Interviewer: What is the target?

Designer: It is the thioredoxin domain of 5'-adenylylsulfate reductase-like 2 from rice. The binder is an antibody Fv, with a heavy chain (HC) and a light chain (LC).

Interviewer: Here are the starting sequences, each chain numbered sequentially from its first residue.
Target: GDAAPVCTRPSAAEAIVGSPEACRSPLRRPLGVTEGDDAILARAVNLLHANKEDFAAVLFYASWCPFSQECRLRFEKLACIFPTIRHLAIEESTVRLRTRYRYGIHGYPTLFLINSTVRVRYHGPRTVKSLAAFYNDVSG
Starting Fv: VH: DVQLQESGPSLVKPSQTLSLTCSVTGDSISDNQWSWIRKFPGNRLEYMGFVDYDGNTYYNPSLKSRISITRDTSKNQYYLDLNSVTTEDTATYYCANRAGPYWGQGTLVTVSA VL: DIVLTQSPATLSVTPGNSVSLSCRASQSIYLSLHWYQQKSHESPRLLIKYRSDRVSGIPSRFSGSGSGTDFTLSINSVETEDFGMYFCQQTFSLPRTFGGGTKLEIK

Predicted complex (target, then binder):
């Protein structure tokens, strides 16, 4: 059925932040994490440069890496919490070499918040709480 | 658009080396990662291995001692060598980019005396 | 190796009806499950990546769901061009593995 794509987290603090009700808010279009590639990333960056969107969150991850997969799941929760930010997940095998160098990707997962002028790489703990704080700090 | 095409012999004798070429157009070999997959009679698919941006390879352990994947960036081609084949290596062989969605048309290779 | 078990092996359907194809993994693969279609004499065609992300150009009647070990490909209102083989593939653990396939055929 229409089982909501909400994951119930065991931590009370994490569960509160990732409330299923937040993901189920009536949105006019489907939002959430988009699985992207170089072309989709380029289009998202162009929308930022054209000032049609304020921020995009980009997660470079590896499907064979448990740390990446755990981060990928938390990224889905963040897309529910920050529905106005486009969330792109880009698996490492879709990333062309030139993109790897352009973004300085040396390991996975790697997370950026991007606007029209800056790219901010995330270096902190990969909990929903810490990631949400990062989103708030960068997007203000 | 990206296109991949397999080429090589359709018949190989047991104990010989199966050698296939994948020719790539619309993309640079060095700017992507490339795989070999095979489909046995009876519709079983097996992922054989891949070569990455730096030329490093991963091989399915079931084939590690017999398989080699190489590339030639000047010809924009990559290759499969499978040593010491038996009739159980009879399959349709596909080249594909590692992520999908690009696949060659496939080439049937029969191993028979 | 992670074993993917697809069921049923064969599914007979009258065009216009809806179907669900199952893929079960021998261990959790998170969201790293993909669906391919292969028609006779053609190469595999990627339909759904990462559980539920439909590839550009794939009709909306195809959808994917599940997580962990149990995954489903749904086809709403099957059309005549949909008949053929369907394979799931996991990319969580090396080697990447495929399911044994489900043949979708006209009833």
């Amino acid at each position: 059925g229409d089982a909501a794509p909400v994951c119930t987290r065991p931590s009370a603090a994490e569960a509160i932040v990732g409330s299923p009700e937040a993901c189920r808010s009536p949105l006019r279009r489907p939002l959430g994490v988009t699985e992207g590639d170089d072309a989709i990333l380029a289009r998202a960056v162009n929308l930022l440069h054209a000032n049609k969107e304020d921020f995009a969150a980009v997660l470079f991850y590896a499907s064979w890496c448990p740390f990446s997969q755990e981060c990928r799941l938390r990224f889905e929760k963040l897309a529910c919490i920050f529905p106005t930010i486009r969330h792109l997940a880009i698996e490492e095998s879709t990333v062309r070499l030139r993109t790897r160098y352009r973004y300085g990707i040396h390991g996975y997962p790697t997370l950026f918040l991007i606007n029209s002028t800056v790219r901010v790489r995330y270096h902190g703990p990969r909990t929903v709480k810490s990631l949400a704080a990062f989103y708030n700090d960068v997007s203000g | 658009d990206v296109q991949l095409q397999e080429s090589g012999p359709s018949l190989v004798k047991p104990s010989q080396t199966l050698s296939l070429t994948c020719s790539v157009t619309g993309d640079s070999i060095s700017d992507n990662q490339w795989s070999w997959i095979r489909k046995f009679p009876g519709n079983r698919l097996e992922y054989m291995g891949f070569v990455d941006y730096d030329g490093n390879t991963y091989y399915n352990p079931s084939l590690k001692s017999r398989i080699s994947i190489t590339r030639d960036t000047s010809k924009n081609q990559y290759y499969l060598d499978l040593n010491s084949v038996t009739t159980e290596d009879t399959a349709t062989y596909y080249c594909a980019n590692r992520a999908g969605p690009y696949w060659g048309q496939g080439t049937l290779v029969t191993v028979s005396a | 190796d992670i074993v993917l078990t697809q069921s049923p092996a064969t599914l007979s359907v009258t065009p216009g009806n809806s179907v669900s194809l199952s893929c079960r993994a021998s261990q959790s693969i998170y969201l790293s499950l993909h669906w391919y279609q292969q028609k006779s004499h053609e190469s595999p065609r990627l339909l759904i990546k990462y559980r539920s992300d439909r590839v550009s150009g794939i009709p909306s009647r195809f959808s994917g769901s599940g997580s962990g070990t149990d995954f489903t490909l749904s086809i709403n209102s099957v059309e005549t061009e949909d008949f053929g083989m369907y394979f799931c593939q996991q990319t969580f653990s090396l080697p990447r593995t495929f399911g044994g396939g489900t043949k979708l055929e006209i009833k």
Where does the antibody sit?

Designer: HC faces a charged stretch of the target, Glu92 through Arg98. HC Asp27 and Asp31 pair with target arginines, HC Arg98 pairs with target Glu92, and HC Tyr53 lies along the same stretch. LC covers target Glu35, Ser63, Pro66 and Gln69. Structures and outcomes alike are computed, not measured: each verdict on binding reflects how favorably a model rates the interface it predicts.

Interviewer: Round one pairs HC A99H with LC K49D. What do the old residues do?

Designer: HC Ala99 packs against target Ser93 and Thr94, and LC Lys49 rests on target Glu35. The pair is predicted to diminish binding, so the template stays. Neither new side chain is placed reliably. LC K49D puts a negative charge where a positive one neighbored Glu35, a likely handicap, though the two changes can't be separated.

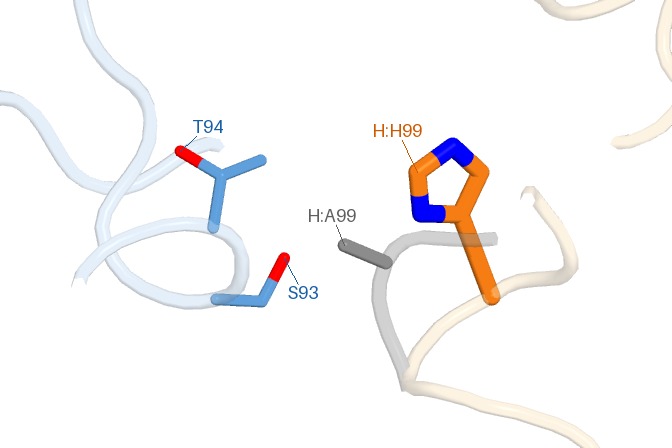
HC A99H near target Ser93 and Thr94, with the old side chain gray, the new one orange and the target's residues blue. Each close-up shows one of several predicted models, with close polar atoms joined by dashes; the text follows the consensus of the predictions, so the two can differ.

Interviewer: Round two changes three HC residues: D27L, Y53E and R98L. What is at stake?

Designer: Asp27 forms a salt bridge with target Arg96, and Arg98 forms one with target Glu92. Tyr53 packs on target Val95, Arg96 and Leu97 and hydrogen-bonds to the backbone of Glu92 and Val95. Together the changes are predicted to be deleterious, and the template is kept. No dependable contacts replace the old ones. Two charged partners become greasy leucines, which probably hurts, but the round can't apportion blame.

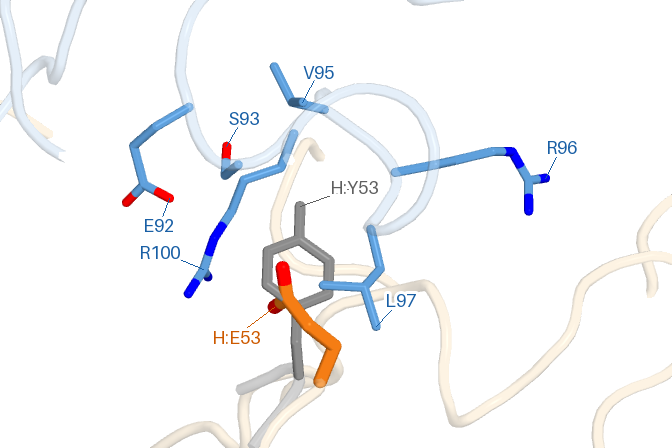
HC Y53E laid onto the earlier pose, near target Glu92, Val95, Arg96 and Leu97.

Interviewer: Round three is LC F92R alone. What does the Phe touch?

Designer: Target Pro66 and Gln69. Predicted binding is improved, and Arg92 joins the template. It still packs on Gln69 but leaves Pro66. The whole pose shifts as well: LC Tyr30 gains a hydrogen bond to the backbone of target Gly18, while LC Ser32 loses its bond to Gln69. With so much moving, the contacts don't single out a cause.

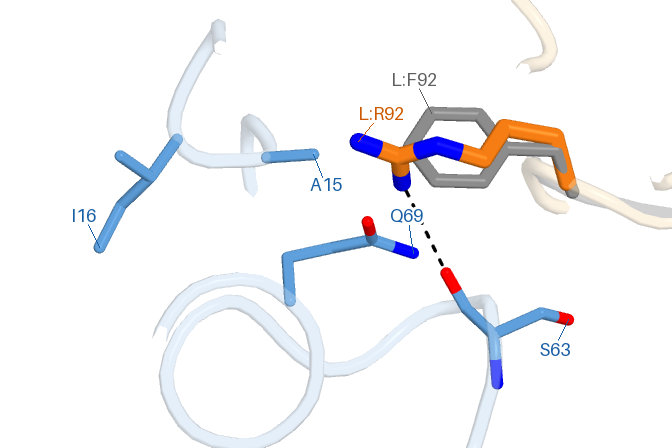
LC F92R, with the old binder laid onto the new pose, near target Ala15, Ser63 and Gln69.

Interviewer: Round four combines HC D31E with LC T91V and R92F, the last restoring Phe. What do the current residues hold?

Designer: HC Asp31 makes salt bridges with target Arg96 and Arg98 and hydrogen bonds along Leu97 and Arg98. LC Thr91 bonds to target Ser63 through its backbone, and LC Arg92 packs on Gln69. The modelled interface deteriorates sharply, so all three are dropped. None of the new residues is placed with confidence. Valine can't offer threonine's hydroxyl near Ser63, which may contribute, but the culprit stays unknown.

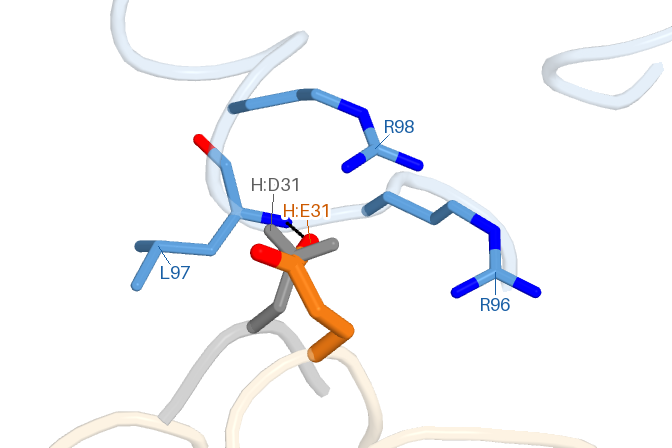
HC D31E near target Arg96, Leu97 and Arg98.

Interviewer: Round five isolates HC R98I. What does that Arg do?

Designer: It pairs with target Glu92 and packs on target Ser93. The change is expected to reduce affinity, and Arg98 stays. Ile98 keeps the Ser93 contact but has no charge to offer Glu92. Since this is a single change, the lost salt bridge is the likeliest reason.

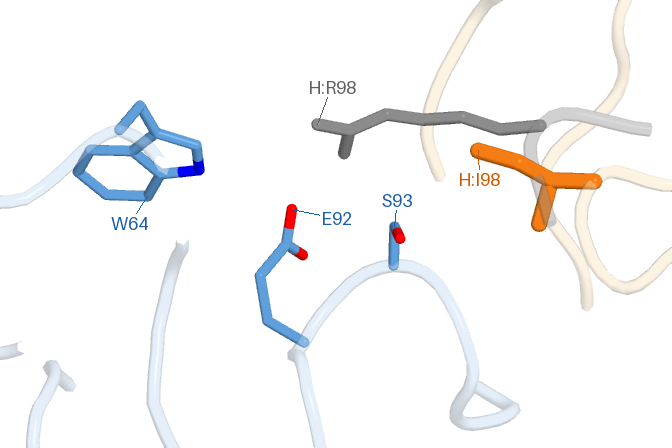
HC R98I near target Glu92 and Ser93.

Interviewer: Round six joins HC Q33F to LC Y30Q. And the old contacts?

Designer: HC Gln33 hydrogen-bonds to target Glu92. LC Tyr30 packs on target Gly18 and Pro20 and bonds to Gly18's backbone. Predicted binding is strongly reduced, and neither change is carried forward. Both replacements lack a trustworthy placement. Phe gives up the polar group that meets Glu92, and Gln gives up an aromatic ring; either loss could matter.

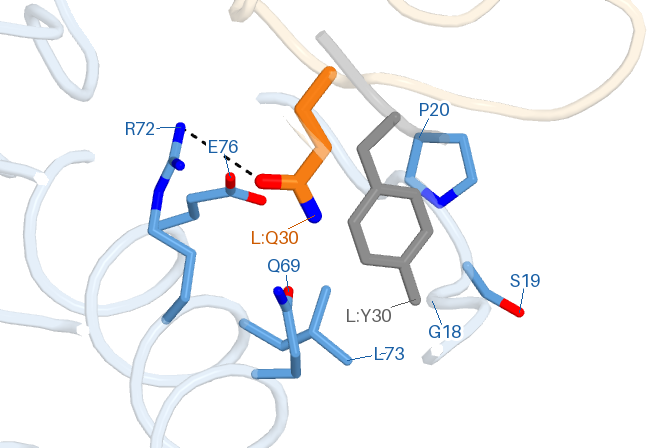
LC Y30Q near target Gly18, Pro20, Gln69 and Arg72.

Interviewer: Round seven is all LC: Y50F and L94M. What do they replace?

Designer: Tyr50 packs on target Glu35, and Leu94 on target Pro10 and Trp64. The pair is predicted to be beneficial, and both enter the template. Phe50 now reaches Glu35 and Glu91, while Met94 makes only faint contact with Ser11 and Ala12. The broader contact of Phe50 is a plausible reason, but the changes arrive together.

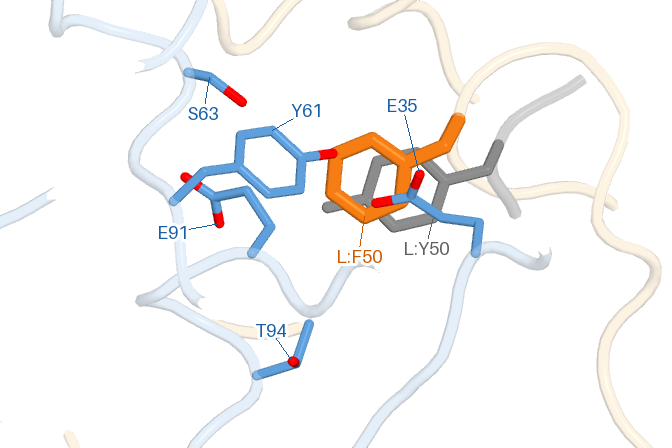
LC Y50F near target Glu35, Tyr61 and Glu91.

Interviewer: Round eight takes HC Y58L, LC Y30H and LC F50K. What is being given up?

Designer: HC Tyr58 packs on target Pro10. LC Tyr30 touches Pro20, Gln69, Arg72 and Leu73 and bonds to Glu76; LC Phe50 packs on Glu35 and Glu91. The trio is predicted to diminish binding, so the template holds. Lys50 does gain a salt bridge with target Asp37, and Leu58 touches more than Tyr58 did. His30, however, keeps only Glu76. Losing Tyr30's wide contact may outweigh those gains, though the pose also shifts.

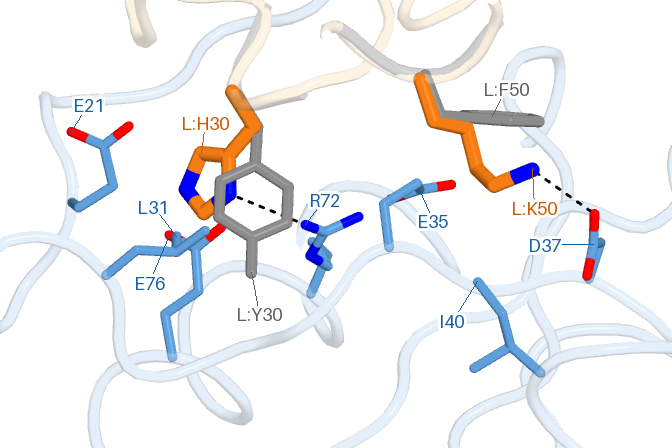
LC Y30H and F50K, with the old binder laid onto the new pose, near target Glu35, Asp37, Arg72 and Glu76.

Interviewer: Round nine has LC F50L and R92Q. What do Phe50 and Arg92 contribute?

Designer: Phe50 packs on target Glu35 and Glu91; Arg92 packs on Ala15 and Gln69 and bonds to Ser63's backbone. The modelled interface deteriorates, and both changes are left out. Leu50 keeps the same two neighbors, whereas Gln92 retains only a bond to Gln69. The shorter, uncharged Gln probably holds less of the surface, but Leu50 can't be cleared.

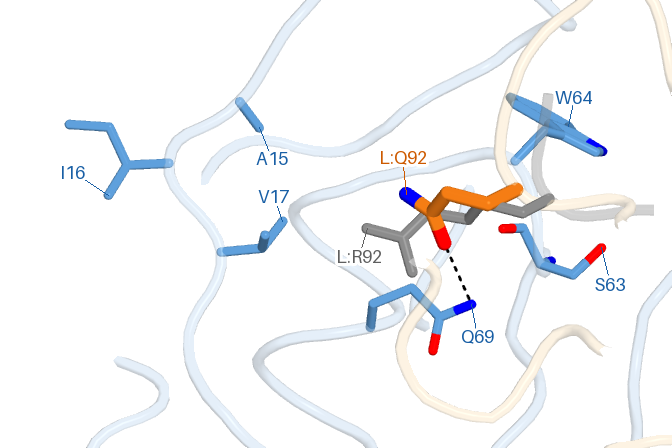
LC R92Q near target Ala15, Ser63 and Gln69.

Interviewer: Round ten puts aromatics at two HC positions, D27W and D31Y. What do the aspartates do?

Designer: Both form salt bridges with target Arg96, and Asp31 also pairs with target Arg98. The double change is predicted to be severely deleterious, and the aspartates stay. Neither aromatic finds a reliable position. Removing two negative charges facing arginines is the likely problem.

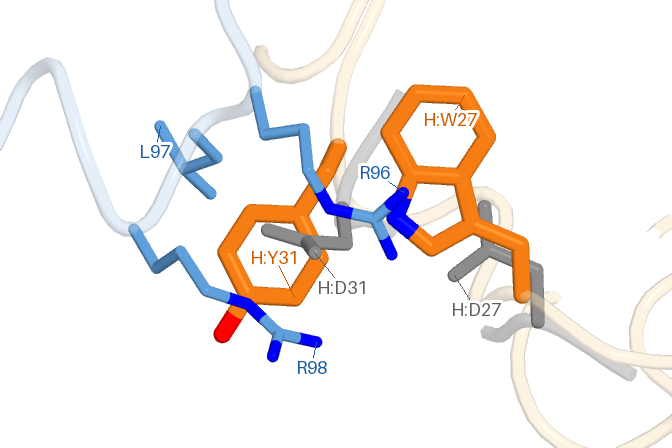
HC D27W and D31Y laid onto the earlier pose, near target Arg96, Leu97 and Arg98.

Interviewer: Round eleven brings HC D31E back, now with LC P95V. What do those positions touch?

Designer: Asp31 still grips target Arg96 and Arg98, while Pro95 has no steady target contact. The pair is predicted to boost binding greatly, and both join the template. Glu31 keeps every contact Asp31 had, and Val95 touches nothing steadily. Keeping the acid explains why nothing is lost there, but the contacts don't account for so large a gain.

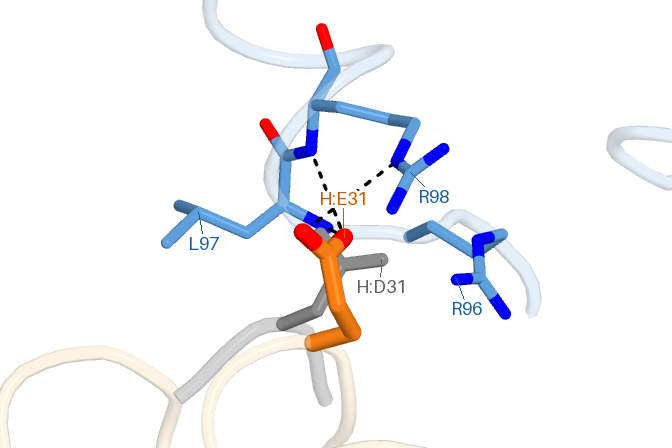
HC D31E near target Arg96, Leu97 and Arg98.

Interviewer: Round twelve is LC M94R. What does Met94 reach?

Designer: Just target Pro10. Predicted binding is essentially unchanged, so Met94 remains. Arg94 packs on Pro10 and Trp64 and bonds to the backbone of Pro10 and Ser11. Those extra contacts bring no predicted benefit; perhaps this edge of the site matters little.

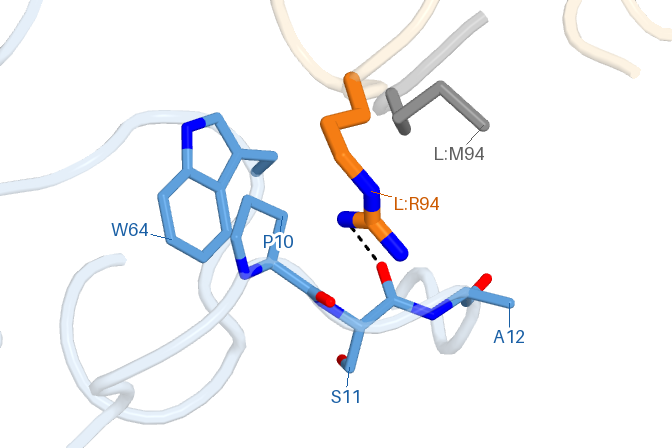
LC M94R near target Pro10, Ser11 and Trp64.

Interviewer: Round thirteen is LC L31F. What does Leu31 contact?

Designer: It only grazes target Arg72 and Glu76. The change is predicted to be neutral, and Leu31 stays. Phe31 packs on Tyr61 and Arg72, so the larger ring finds more surface without a predicted payoff.

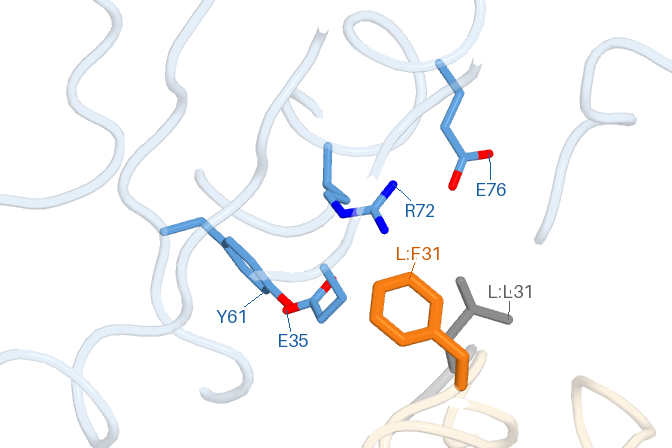
LC L31F near target Tyr61, Arg72 and Glu76.

Interviewer: Round fourteen tests HC D27V by itself. What does Asp27 hold?

Designer: Its salt bridge with target Arg96. Affinity is expected to fall steeply, and Asp27 is retained. Val27 has no steady contact, and HC Glu31 loses its own salt bridge with Arg96. An uncharged side chain can't pair with that arginine, which is the likely reason.

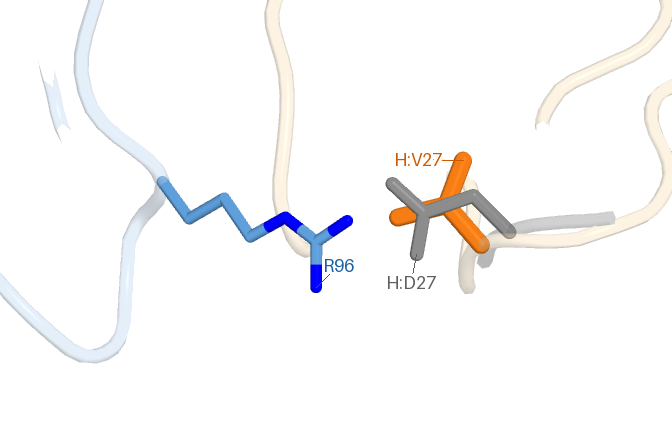
HC D27V near target Arg96.

Interviewer: Round fifteen changes three LC residues: D53A, T91S and R92F. What do they touch now?

Designer: Asp53 grazes target Glu35, Thr91 grazes Ser63 and Trp64, and Arg92 packs on and bonds to Gln69. Together they are predicted to enhance binding, and all three are adopted. Ala53 packs on Glu35, Ser91 hydrogen-bonds to Ser63 through both backbone and side chain, and Phe92 packs on Trp64 and Pro66. Taking a negative charge away from Glu35 may help, but the pose shifts and the shares can't be divided.

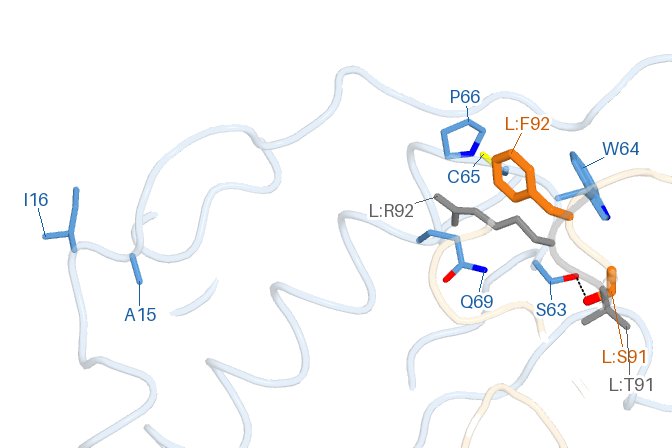
LC T91S and R92F near target Ser63, Trp64, Pro66 and Gln69.

Interviewer: Round sixteen is HC N56V. What does Asn56 do?

Designer: It has no steady target contact, and neither does Val56. The modelled interface neither improves nor deteriorates, so Asn56 stays. A position that touches nothing plausibly has little influence.

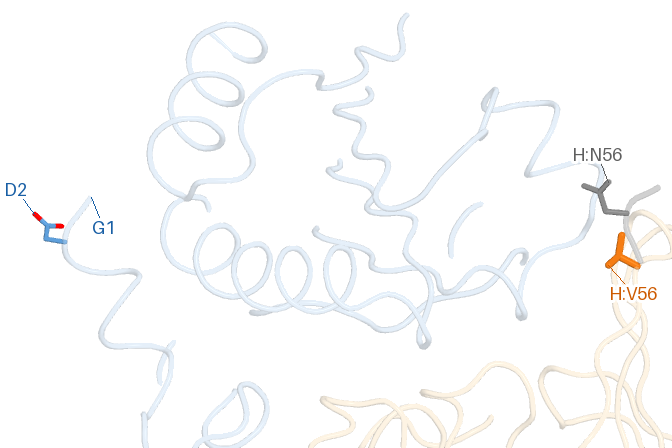
HC N56V, with target Gly1 and Asp2 drawn.

Interviewer: Which design finishes on top?

Designer: The template from round fifteen, predicted to bind far better than the start. It carries HC D31E and LC Y50F, D53A, T91S, L94M and P95V, with LC position 92 back to its original Phe.
Final Fv: VH: DVQLQESGPSLVKPSQTLSLTCSVTGDSISENQWSWIRKFPGNRLEYMGFVDYDGNTYYNPSLKSRISITRDTSKNQYYLDLNSVTTEDTATYYCANRAGPYWGQGTLVTVSA VL: DIVLTQSPATLSVTPGNSVSLSCRASQSIYLSLHWYQQKSHESPRLLIKFRSARVSGIPSRFSGSGSGTDFTLSINSVETEDFGMYFCQQSFSMVRTFGGGTKLEIK

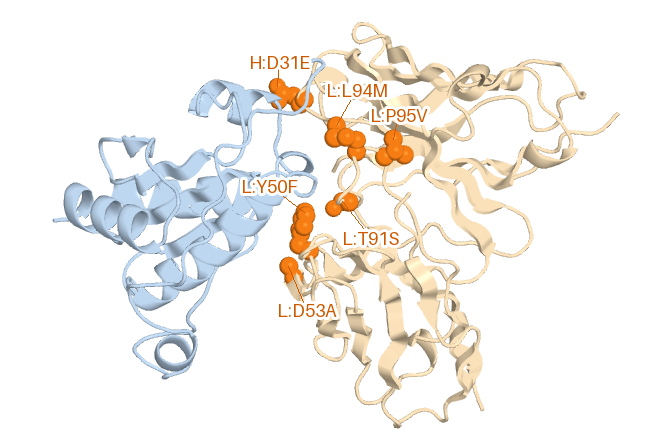
The whole final complex, with the target pale blue, the binder pale orange and the side chains that differ from the start as orange spheres.

Interviewer: What does this target want from a binder?

Designer: On HC, the predictions favor charge matched to charge. Position 27 wants Asp for target Arg96, and position 98 wants Arg for target Glu92; single changes support both. Position 31 favors an acid facing Arg96 and Arg98, though Glu wins in one combination and loses in another. Gln33 and Tyr53 look worth keeping, on evidence from combined changes only.

On LC, position 50 seems to prefer an aromatic ring, and position 91 a small hydroxyl side chain beside target Ser63. Tyr30 appears useful. Position 92 depends on its surroundings: Arg and Phe each succeed in one setting, and Phe fails in another. LC 31 and 94 and HC 56 tolerate the single swaps tried.

What to avoid is clearest on HC: uncharged side chains at 27 or 98. Adding contacts alone is no guarantee of better predicted binding.